Client: The target is the anti-sigma B factor antagonist from Pseudidiomarina aestuarii, and the binder is an 87-residue minibinder.
Target sequence: MAATATWSPQEDATVIALSGPLDRNSVPALWQERAKWLAGEGDLTLHLADVEKVDSAGVALLIQAQKILKQQRRTLKLQQANRQLRAIVEVSGVADLLNFND
Starting binder sequence, the first reference: MKIKFSKDEKELLYEMLRIFGLLLEPYMKNKGKSKISKKVLKKFYEEYRFFEKILKKYEGKDEIDESVINSMFNLEDEFLRLVLRDN
Every structure, contact and binding effect discussed here is computed, inferred from how a structure prediction model scores the interface, and none is measured. I need a binder predicted to be at least as good as the reference. Does the p.Leu22His + p.Asn87Gln mutant clear that bar? In the binder's first helix, Leu22 packs against the target's Ser92. Asn87, in the loop at the binder's end, makes a hydrogen bond from its backbone to the target's Arg83.

Consultant: No, it is predicted to fall far short, so the reference stays as it is. The model finds no dependable placement for the mutant on the target, which leaves no new contacts to interpret. One inference is that a polar histidine replaces nonpolar leucine surface poorly, but the two substitutions are not separated.

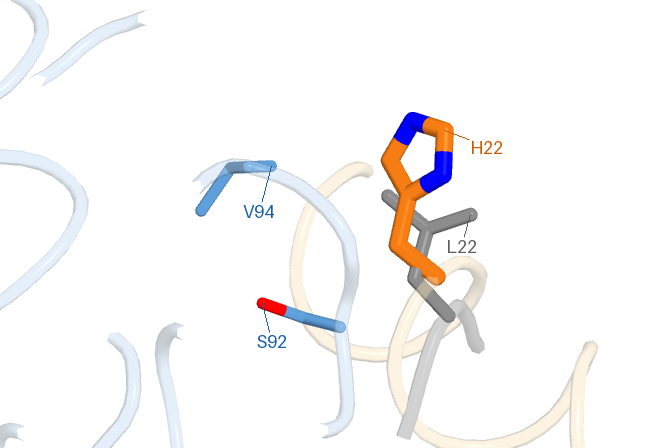
Close-up of p.Leu22His, with the old side chain in gray, the new one in orange and the target's Ser92 and Val94 in blue. The close-ups each come from a single predicted structure, whose polar contacts are dashed; the text goes by what most predictions agree on, which may be fewer bonds.

Client: What binding outcome is expected for p.Ile19Phe + p.Leu22Arg relative to the reference? Both positions are in the binder's first helix. Ile19 packs on the target's Ser56, Val59 and Ala60, and Leu22 on its Ser92.

Consultant: Predicted binding is severely impaired relative to the reference, which is kept. Again the modelled complex is too uncertain for the new side chains' contacts to be read. Phenylalanine is bulkier than isoleucine, and arginine brings a charge to a nonpolar position. Either could plausibly be at fault, and this mutant cannot say which.

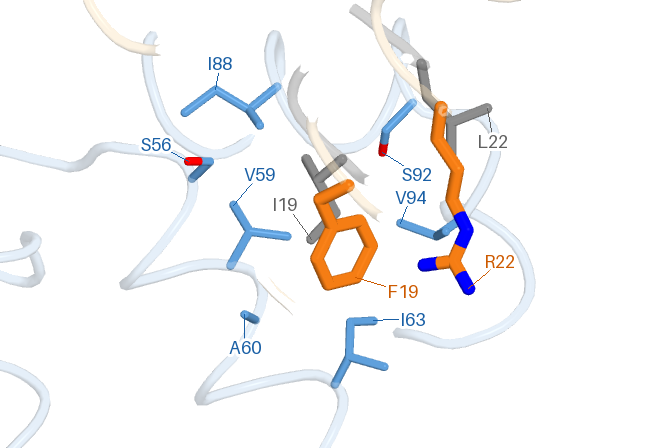
Close-up of p.Ile19Phe and p.Leu22Arg, with the target's Ser56, Val59, Ala60, Ile63, Ile88, Ser92 and Val94.

Client: Is the p.Glu15Thr + p.Glu76Asp mutant predicted to bind the target less well than the reference? Glu15, in the first helix, packs on the target's Ala60. Glu76, in the third helix, packs on the target's Ser56 and hydrogen-bonds to both its side chain and its backbone, although it also sits near the like-charged Asp55 of the target.

Consultant: No, better binding is predicted, and both substitutions enter the reference. Thr15 still packs on the target's Ala60 and adds a hydrogen bond to its Gln64. Asp76 keeps both hydrogen bonds to Ser56 and remains near Asp55, though it no longer packs on Ser56. Elsewhere, the binder's Glu9 loses its hydrogen bond to the target's Gln32. A likely reason is that aspartate retains the acidic group that serves Ser56, while threonine offers a small polar group to Gln64. The gain belongs to the pair.

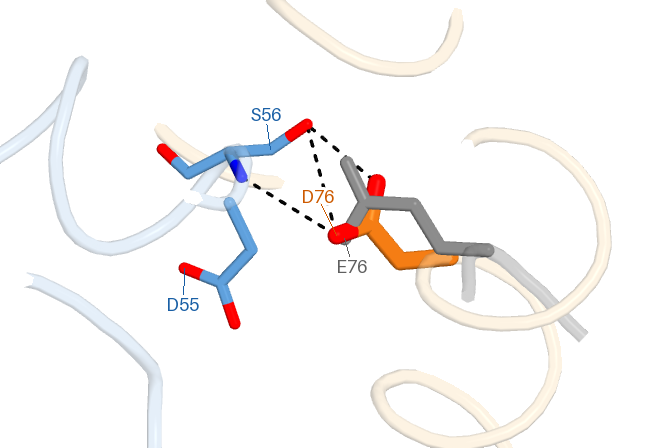
Close-up of p.Glu76Asp, with the target's Asp55 and Ser56.

Client: Is p.Ile19Val predicted to give a binder at least as good as the reference? In the first helix, Ile19 now packs on the target's Ser56, Val59, Ala60 and Ile63.

Consultant: Yes, and it is predicted to surpass it, so Val19 is carried forward. Valine itself touches less, packing only on the target's Ser56 and Val59. Around it, the binder's Thr15 gains packing on the target's Ile63, and Asp76 packs on Ser56 again. The inference is that a smaller nonpolar side chain suits this spot and lets its neighbours settle closer.

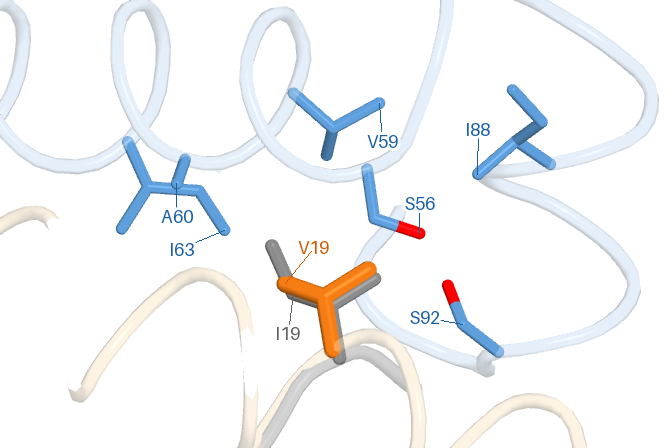
Close-up of p.Ile19Val, with the target's Ser56, Val59, Ala60, Ile63, Ile88 and Ser92.

Client: What is the expected outcome of p.Phe20Tyr relative to the reference? Phe20 is in the first helix and makes only marginal contact with the target's Ser56.

Consultant: Predicted binding is impaired relative to the reference, which keeps Phe20. Tyr20 has the same marginal contact with Ser56, so the contacts do not explain the loss. The substitution adds a polar hydroxyl to the ring, but why that would lower the predicted binding is not visible here.

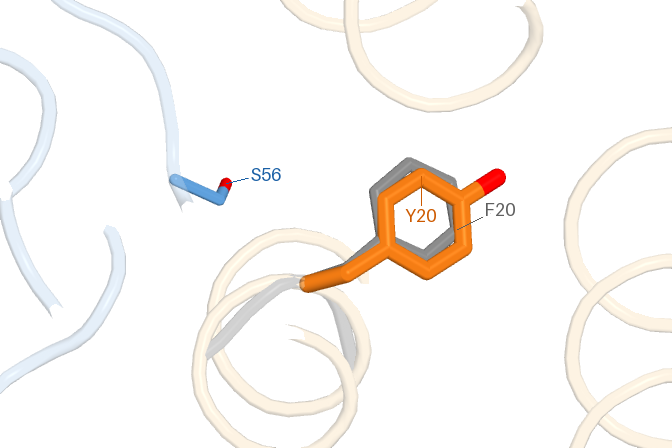
Close-up of p.Phe20Tyr, with the target's Ser56.

Client: Is the p.Leu84Gly mutant predicted to bind less well than the reference? Leu84, in the third helix, packs on the target's Gln84 and makes a backbone hydrogen bond to its Arg83.

Consultant: Yes, much weaker binding is predicted, and the reference is unchanged. Gly84 has no steady contact with the target. The binder's Leu23 also stops packing on the target's Ile88 and Ser92, and the binder's Asp77 is no longer close to the target's Asp55. Glycine has no side chain with which to replace leucine's nonpolar surface, which probably accounts for part of the loss.

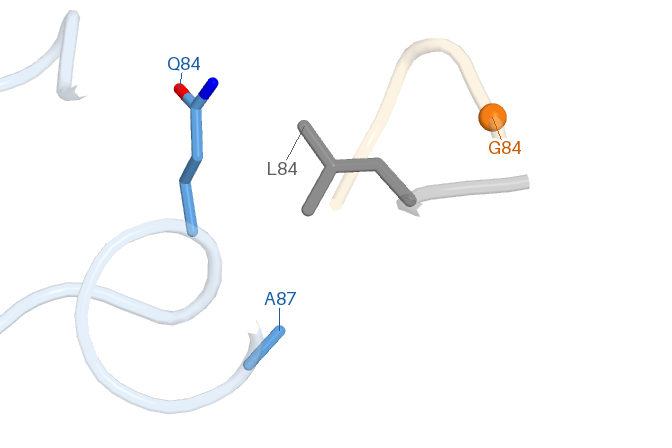
Close-up of p.Leu84Gly, with the target's Gln84 and Ala87.

Client: I need at least the reference's level of predicted binding. Does p.Phe73Tyr + p.Leu84Val reach it? Both positions are in the third helix. Phe73 packs on the target's Arg24 and Ala57, and Leu84 has the contacts with Arg83 and Gln84 just described.

Consultant: No, the mutant is predicted to fall short, and neither substitution is kept. Tyr73 packs on the same two target residues as before. Val84 has only slight contact with the target's Arg83 and Gln84, and the backbone hydrogen bond is gone. Valine's smaller side chain may not reach as well as leucine's, though the pair does not prove that position 84 is responsible.

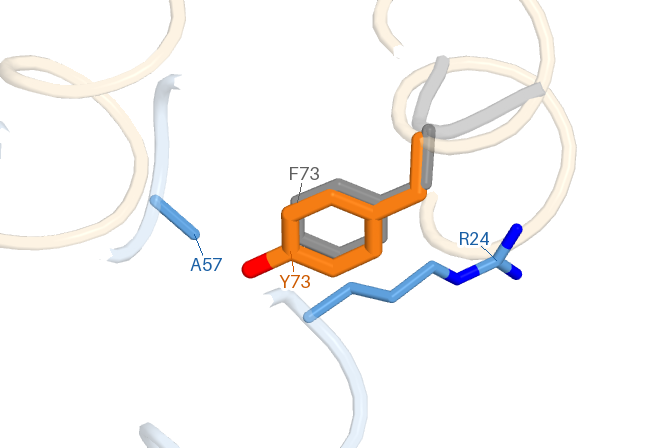
Close-up of p.Phe73Tyr, with the target's Arg24 and Ala57.

Client: How is p.Met16Phe + p.Leu22Gly expected to bind relative to the reference? Both positions are in the first helix. Met16 packs on the target's Ser56 and Ala57, and Leu22 on its Ser92.

Consultant: Predicted binding is improved relative to the reference, which takes up both substitutions. Phe16 packs on the same two residues, while Gly22 only grazes the target's Val91 and Ser92. The binder's Glu9 gains a hydrogen bond to the target's Trp31, but its Leu12 stops packing on Leu61 and its Val83 on Val91. Phenylalanine plausibly works at position 16 because it keeps a nonpolar face there. The mutant cannot show how much each substitution contributes.

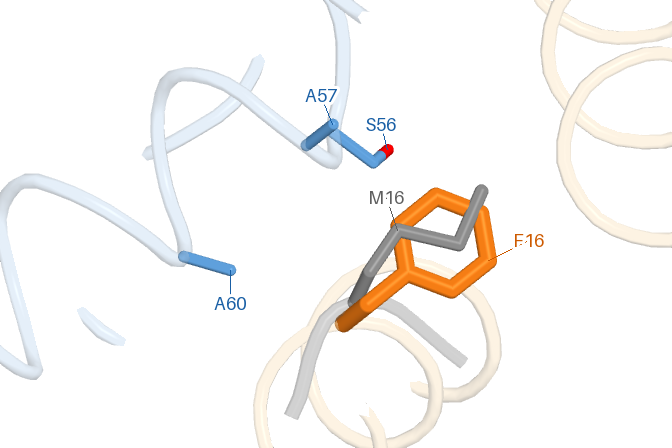
Close-up of p.Met16Phe, with the target's Ser56, Ala57 and Ala60.

Client: Is weaker binding predicted for p.Val19Arg + p.Asp76Lys than for the reference? Val19 packs on the target's Ser56 and Val59. Asp76 packs on Ser56 and hydrogen-bonds to its side chain and backbone, with the target's Asp55 close by.

Consultant: Yes, far weaker binding is predicted, and the reference stands. No reliable arrangement of the mutant on the target emerges, so the fate of each contact is unknown. Arginine places a large charged group where a small nonpolar one met Val59, a plausible cost. The change at position 76 may matter as much, and the two are not separated.

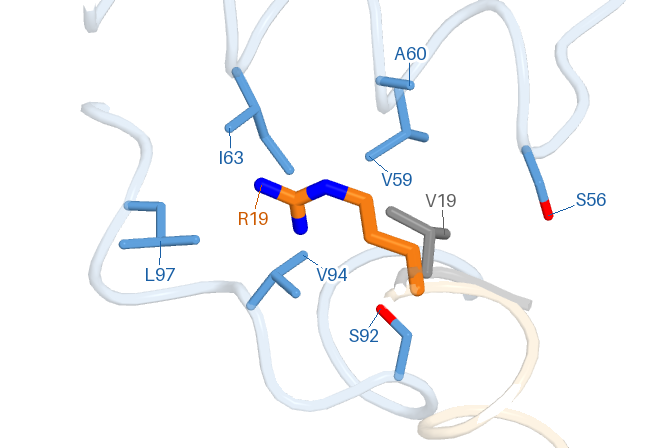
Close-up of p.Val19Arg, the mutant laid onto the earlier design's pose, with the target's Ser56, Val59, Ala60, Ile63, Ser92, Val94 and Leu97.

Client: Is the p.Asp8Gly mutant predicted to bind at least as well as the reference? Asp8, in the first helix, forms a salt bridge with the target's Arg34.

Consultant: Yes, it is predicted to match it, though without a gain, so Asp8 stays. Gly8 has no charge to pair with Arg34 and only brushes the target's Trp31 and Arg34. The inference is that this salt bridge adds little to the predicted binding.

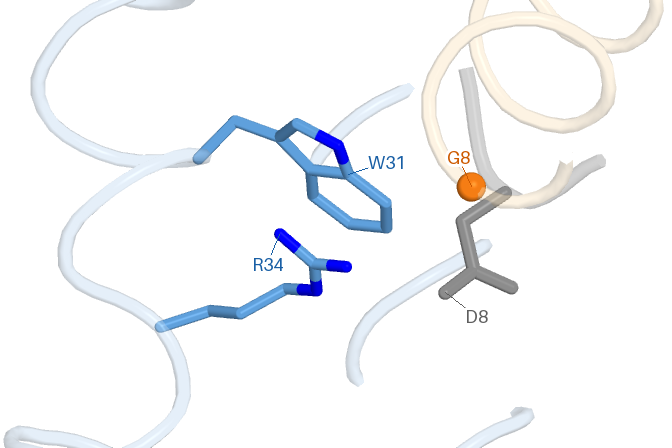
Close-up of p.Asp8Gly, with the target's Trp31 and Arg34.

Client: What outcome is expected for p.Tyr27Val relative to the reference? Tyr27 is in the first helix, in slight contact with the target's Val91.

Consultant: Predicted binding is impaired relative to the reference, and Tyr27 is retained. Val27 makes no steady contact with the target, and the binder's Asp77 moves out of range of the target's Asp55. Valine is smaller and lacks the aromatic ring, so the likely loss is surface available to Val91.

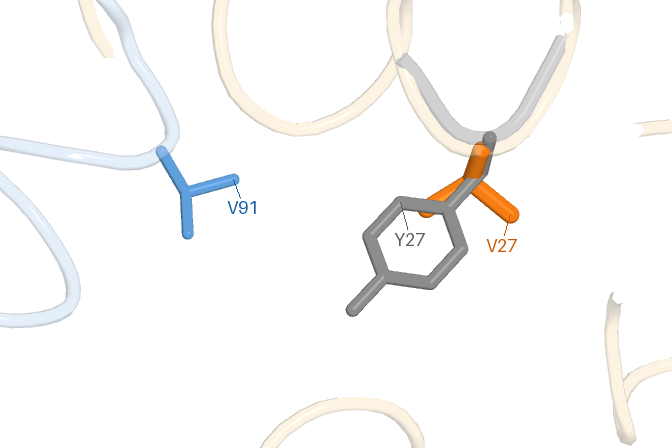
Close-up of p.Tyr27Val, with the target's Val91.

Client: Is p.Arg49Lys predicted to bind less well than the reference? Arg49 is in the second helix and has no steady contact with the target.

Consultant: No, comparable binding is predicted, and the reference is left alone. Lys49 does not touch the target either, and it keeps the positive charge, which fits a neutral result. Some contacts shift elsewhere: the binder's Asp8 packs on the target's Trp31, Asp77 loses its salt bridge with Arg24 and its closeness to Asp55, and Leu84 no longer packs on Gln84.

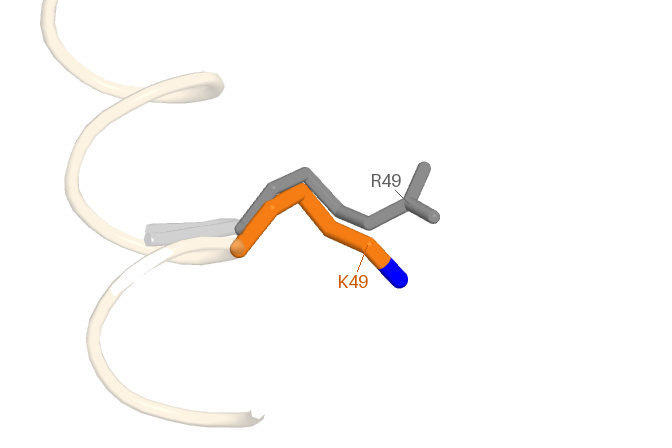
Close-up of p.Arg49Lys, where no target residue is close enough to be drawn.

Client: I need a binder predicted to be no worse than the reference. Does p.Asp76Phe qualify? This substitution tests position 76 alone, where Asp76 packs on the target's Ser56 and hydrogen-bonds to its side chain and backbone, near the target's Asp55.

Consultant: No, it is predicted to fall far short, and Asp76 stays. The model cannot place this mutant on the target with any confidence. Phenylalanine's nonpolar side chain cannot make the hydrogen bonds that aspartate makes with Ser56, which is the likely reason. With no other substitution present, the loss traces to this position.

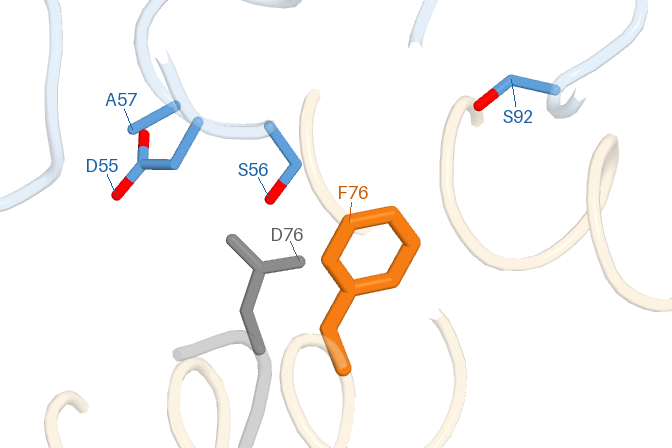
Close-up of p.Asp76Phe, with the target's Asp55, Ser56, Ala57 and Ser92.

Client: What is the expected effect of p.Pro26Gly relative to the reference? Pro26 lies in the first helix and just reaches the target's Val91.

Consultant: Predicted binding is improved relative to the reference, so Gly26 is adopted. Gly26 has the same slight contact with Val91, but the neighbouring Tyr27 now packs on that residue. Against this, the binder's Glu9 loses its hydrogen bond to the target's Trp31, Leu23 its packing on Ser92, and Phe73 its packing on Ala57. Tyr27's closer contact may help, but the contacts as a whole do not clearly explain the gain.

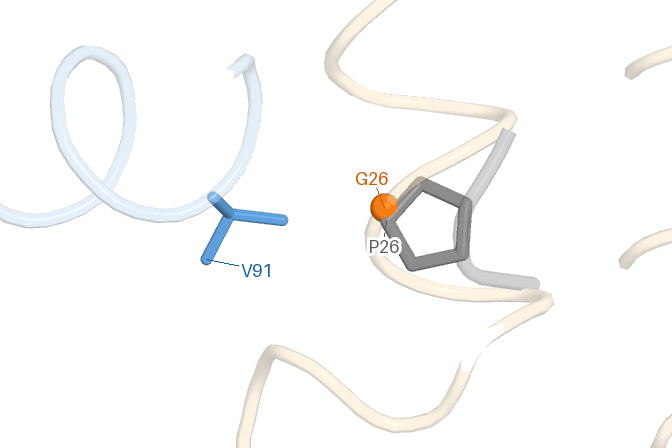
Close-up of p.Pro26Gly, with the target's Val91.

Client: Is p.Ser6Asp + p.Leu80Ile predicted to bind less well than the reference? Ser6, in the loop before the first helix, has no steady contact with the target. Leu80, in the third helix, packs on the target's Asp55 and Ile88.

Consultant: No, comparable binding is predicted, and neither substitution is taken up. Asp6 still has no steady contact. Ile80 packs on Asp55 but not on Ile88, and the binder's Leu23 also leaves Ile88. The binder's Asp77 loses its salt bridge with Arg24 and its closeness to Asp55. Isoleucine is as nonpolar as leucine, which may be why the change is tolerated.

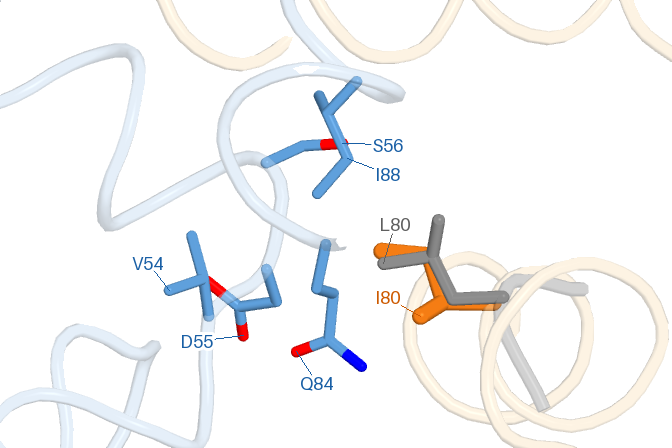
Close-up of p.Leu80Ile, with the target's Val54, Asp55, Ser56, Gln84 and Ile88.

Client: Is p.Glu11Asp + p.Leu80Ile predicted to hold the reference's level? Glu11, in the first helix, forms a salt bridge with the target's Lys67, and Leu80 packs on Asp55 and Ile88 as before.

Consultant: Yes, it is predicted to match it, but not to improve on it, so the reference remains. Asp11 loses the salt bridge and only skims the target's Gln64, probably because its side chain is shorter. Ile80 again packs on Asp55 alone. The binder's Leu84 gains packing on the target's Ala87 and Ile88, while Arg85 comes near the like-charged Lys53. Asp77 again loses its salt bridge with Arg24 and its closeness to Asp55.

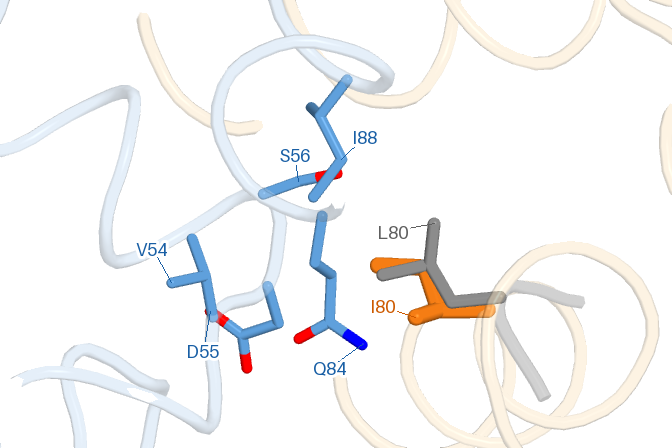
Close-up of p.Leu80Ile in the mutant that also carries p.Glu11Asp, with the target's Val54, Asp55, Ser56, Gln84 and Ile88.

Client: Which design is predicted to be the best overall, and what does this target want from a binder?

Consultant: The best is the reference as it now stands, the starting design with p.Glu15Thr, p.Met16Phe, p.Ile19Val, p.Leu22Gly, p.Pro26Gly and p.Glu76Asp. It is predicted to bind far better than the start.
Final binder sequence: MKIKFSKDEKELLYTFLRVFGGLLEGYMKNKGKSKISKKVLKKFYEEYRFFEKILKKYEGKDEIDESVINSMFNLDDEFLRLVLRDN

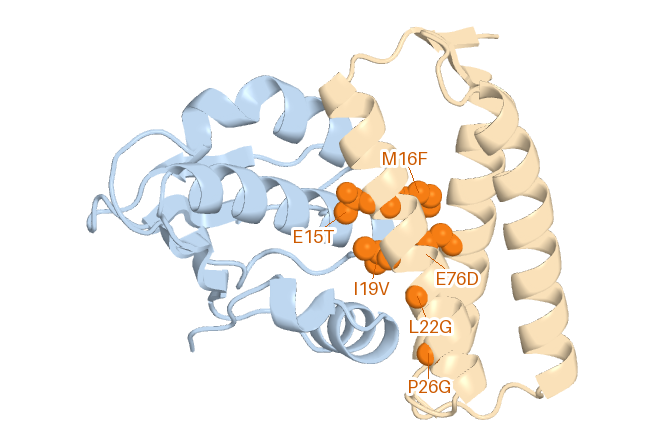
The whole final complex, with the target in pale blue, the binder in pale orange and the side chains that differ from the start as orange spheres.

The predictions favor a binder whose first and third helices share the work. The clearest requirement is at position 76, beside the target's Ser56. An acidic side chain hydrogen-bonds there, even with the target's Asp55 nearby, and phenylalanine alone is predicted to ruin binding. Lysine also fails, though only in company with Arg19.

Along the first helix, the predictions favor nonpolar side chains of the right size. Valine at position 19 is preferred to isoleucine against the target's Ser56 and Val59; phenylalanine and arginine appear only in failing pairs. Phe16 against Ser56 and Ala57, and Thr15 near Ala60, Ile63 and Gln64, belong to improved designs, but each arrived with a partner. At position 22, glycine is accepted alongside Phe16, whereas histidine and arginine occur only in pairs that fail. Near the target's Val91, Tyr27 is worth keeping, and glycine at position 26 is favored over proline.

In the third helix, Leu84 should stay: glycine is predicted to be very harmful, and valine accompanies a loss. Position 80 seems to accept either leucine or isoleucine against Asp55. Phe73 packs on Arg24, and its exchange for tyrosine was never tested alone.

The charged contacts at the edge look less demanding. Losing Asp8's salt bridge with Arg34 is predicted to cost little, and shortening Glu11, which pairs with Lys67, is tolerated in the one pair that tests it. What the predictions advise against is removing the acid beside Ser56, trimming Leu84 or, with less certainty because it was seen only in pairs, putting charge or bulk where a small nonpolar side chain meets Val59.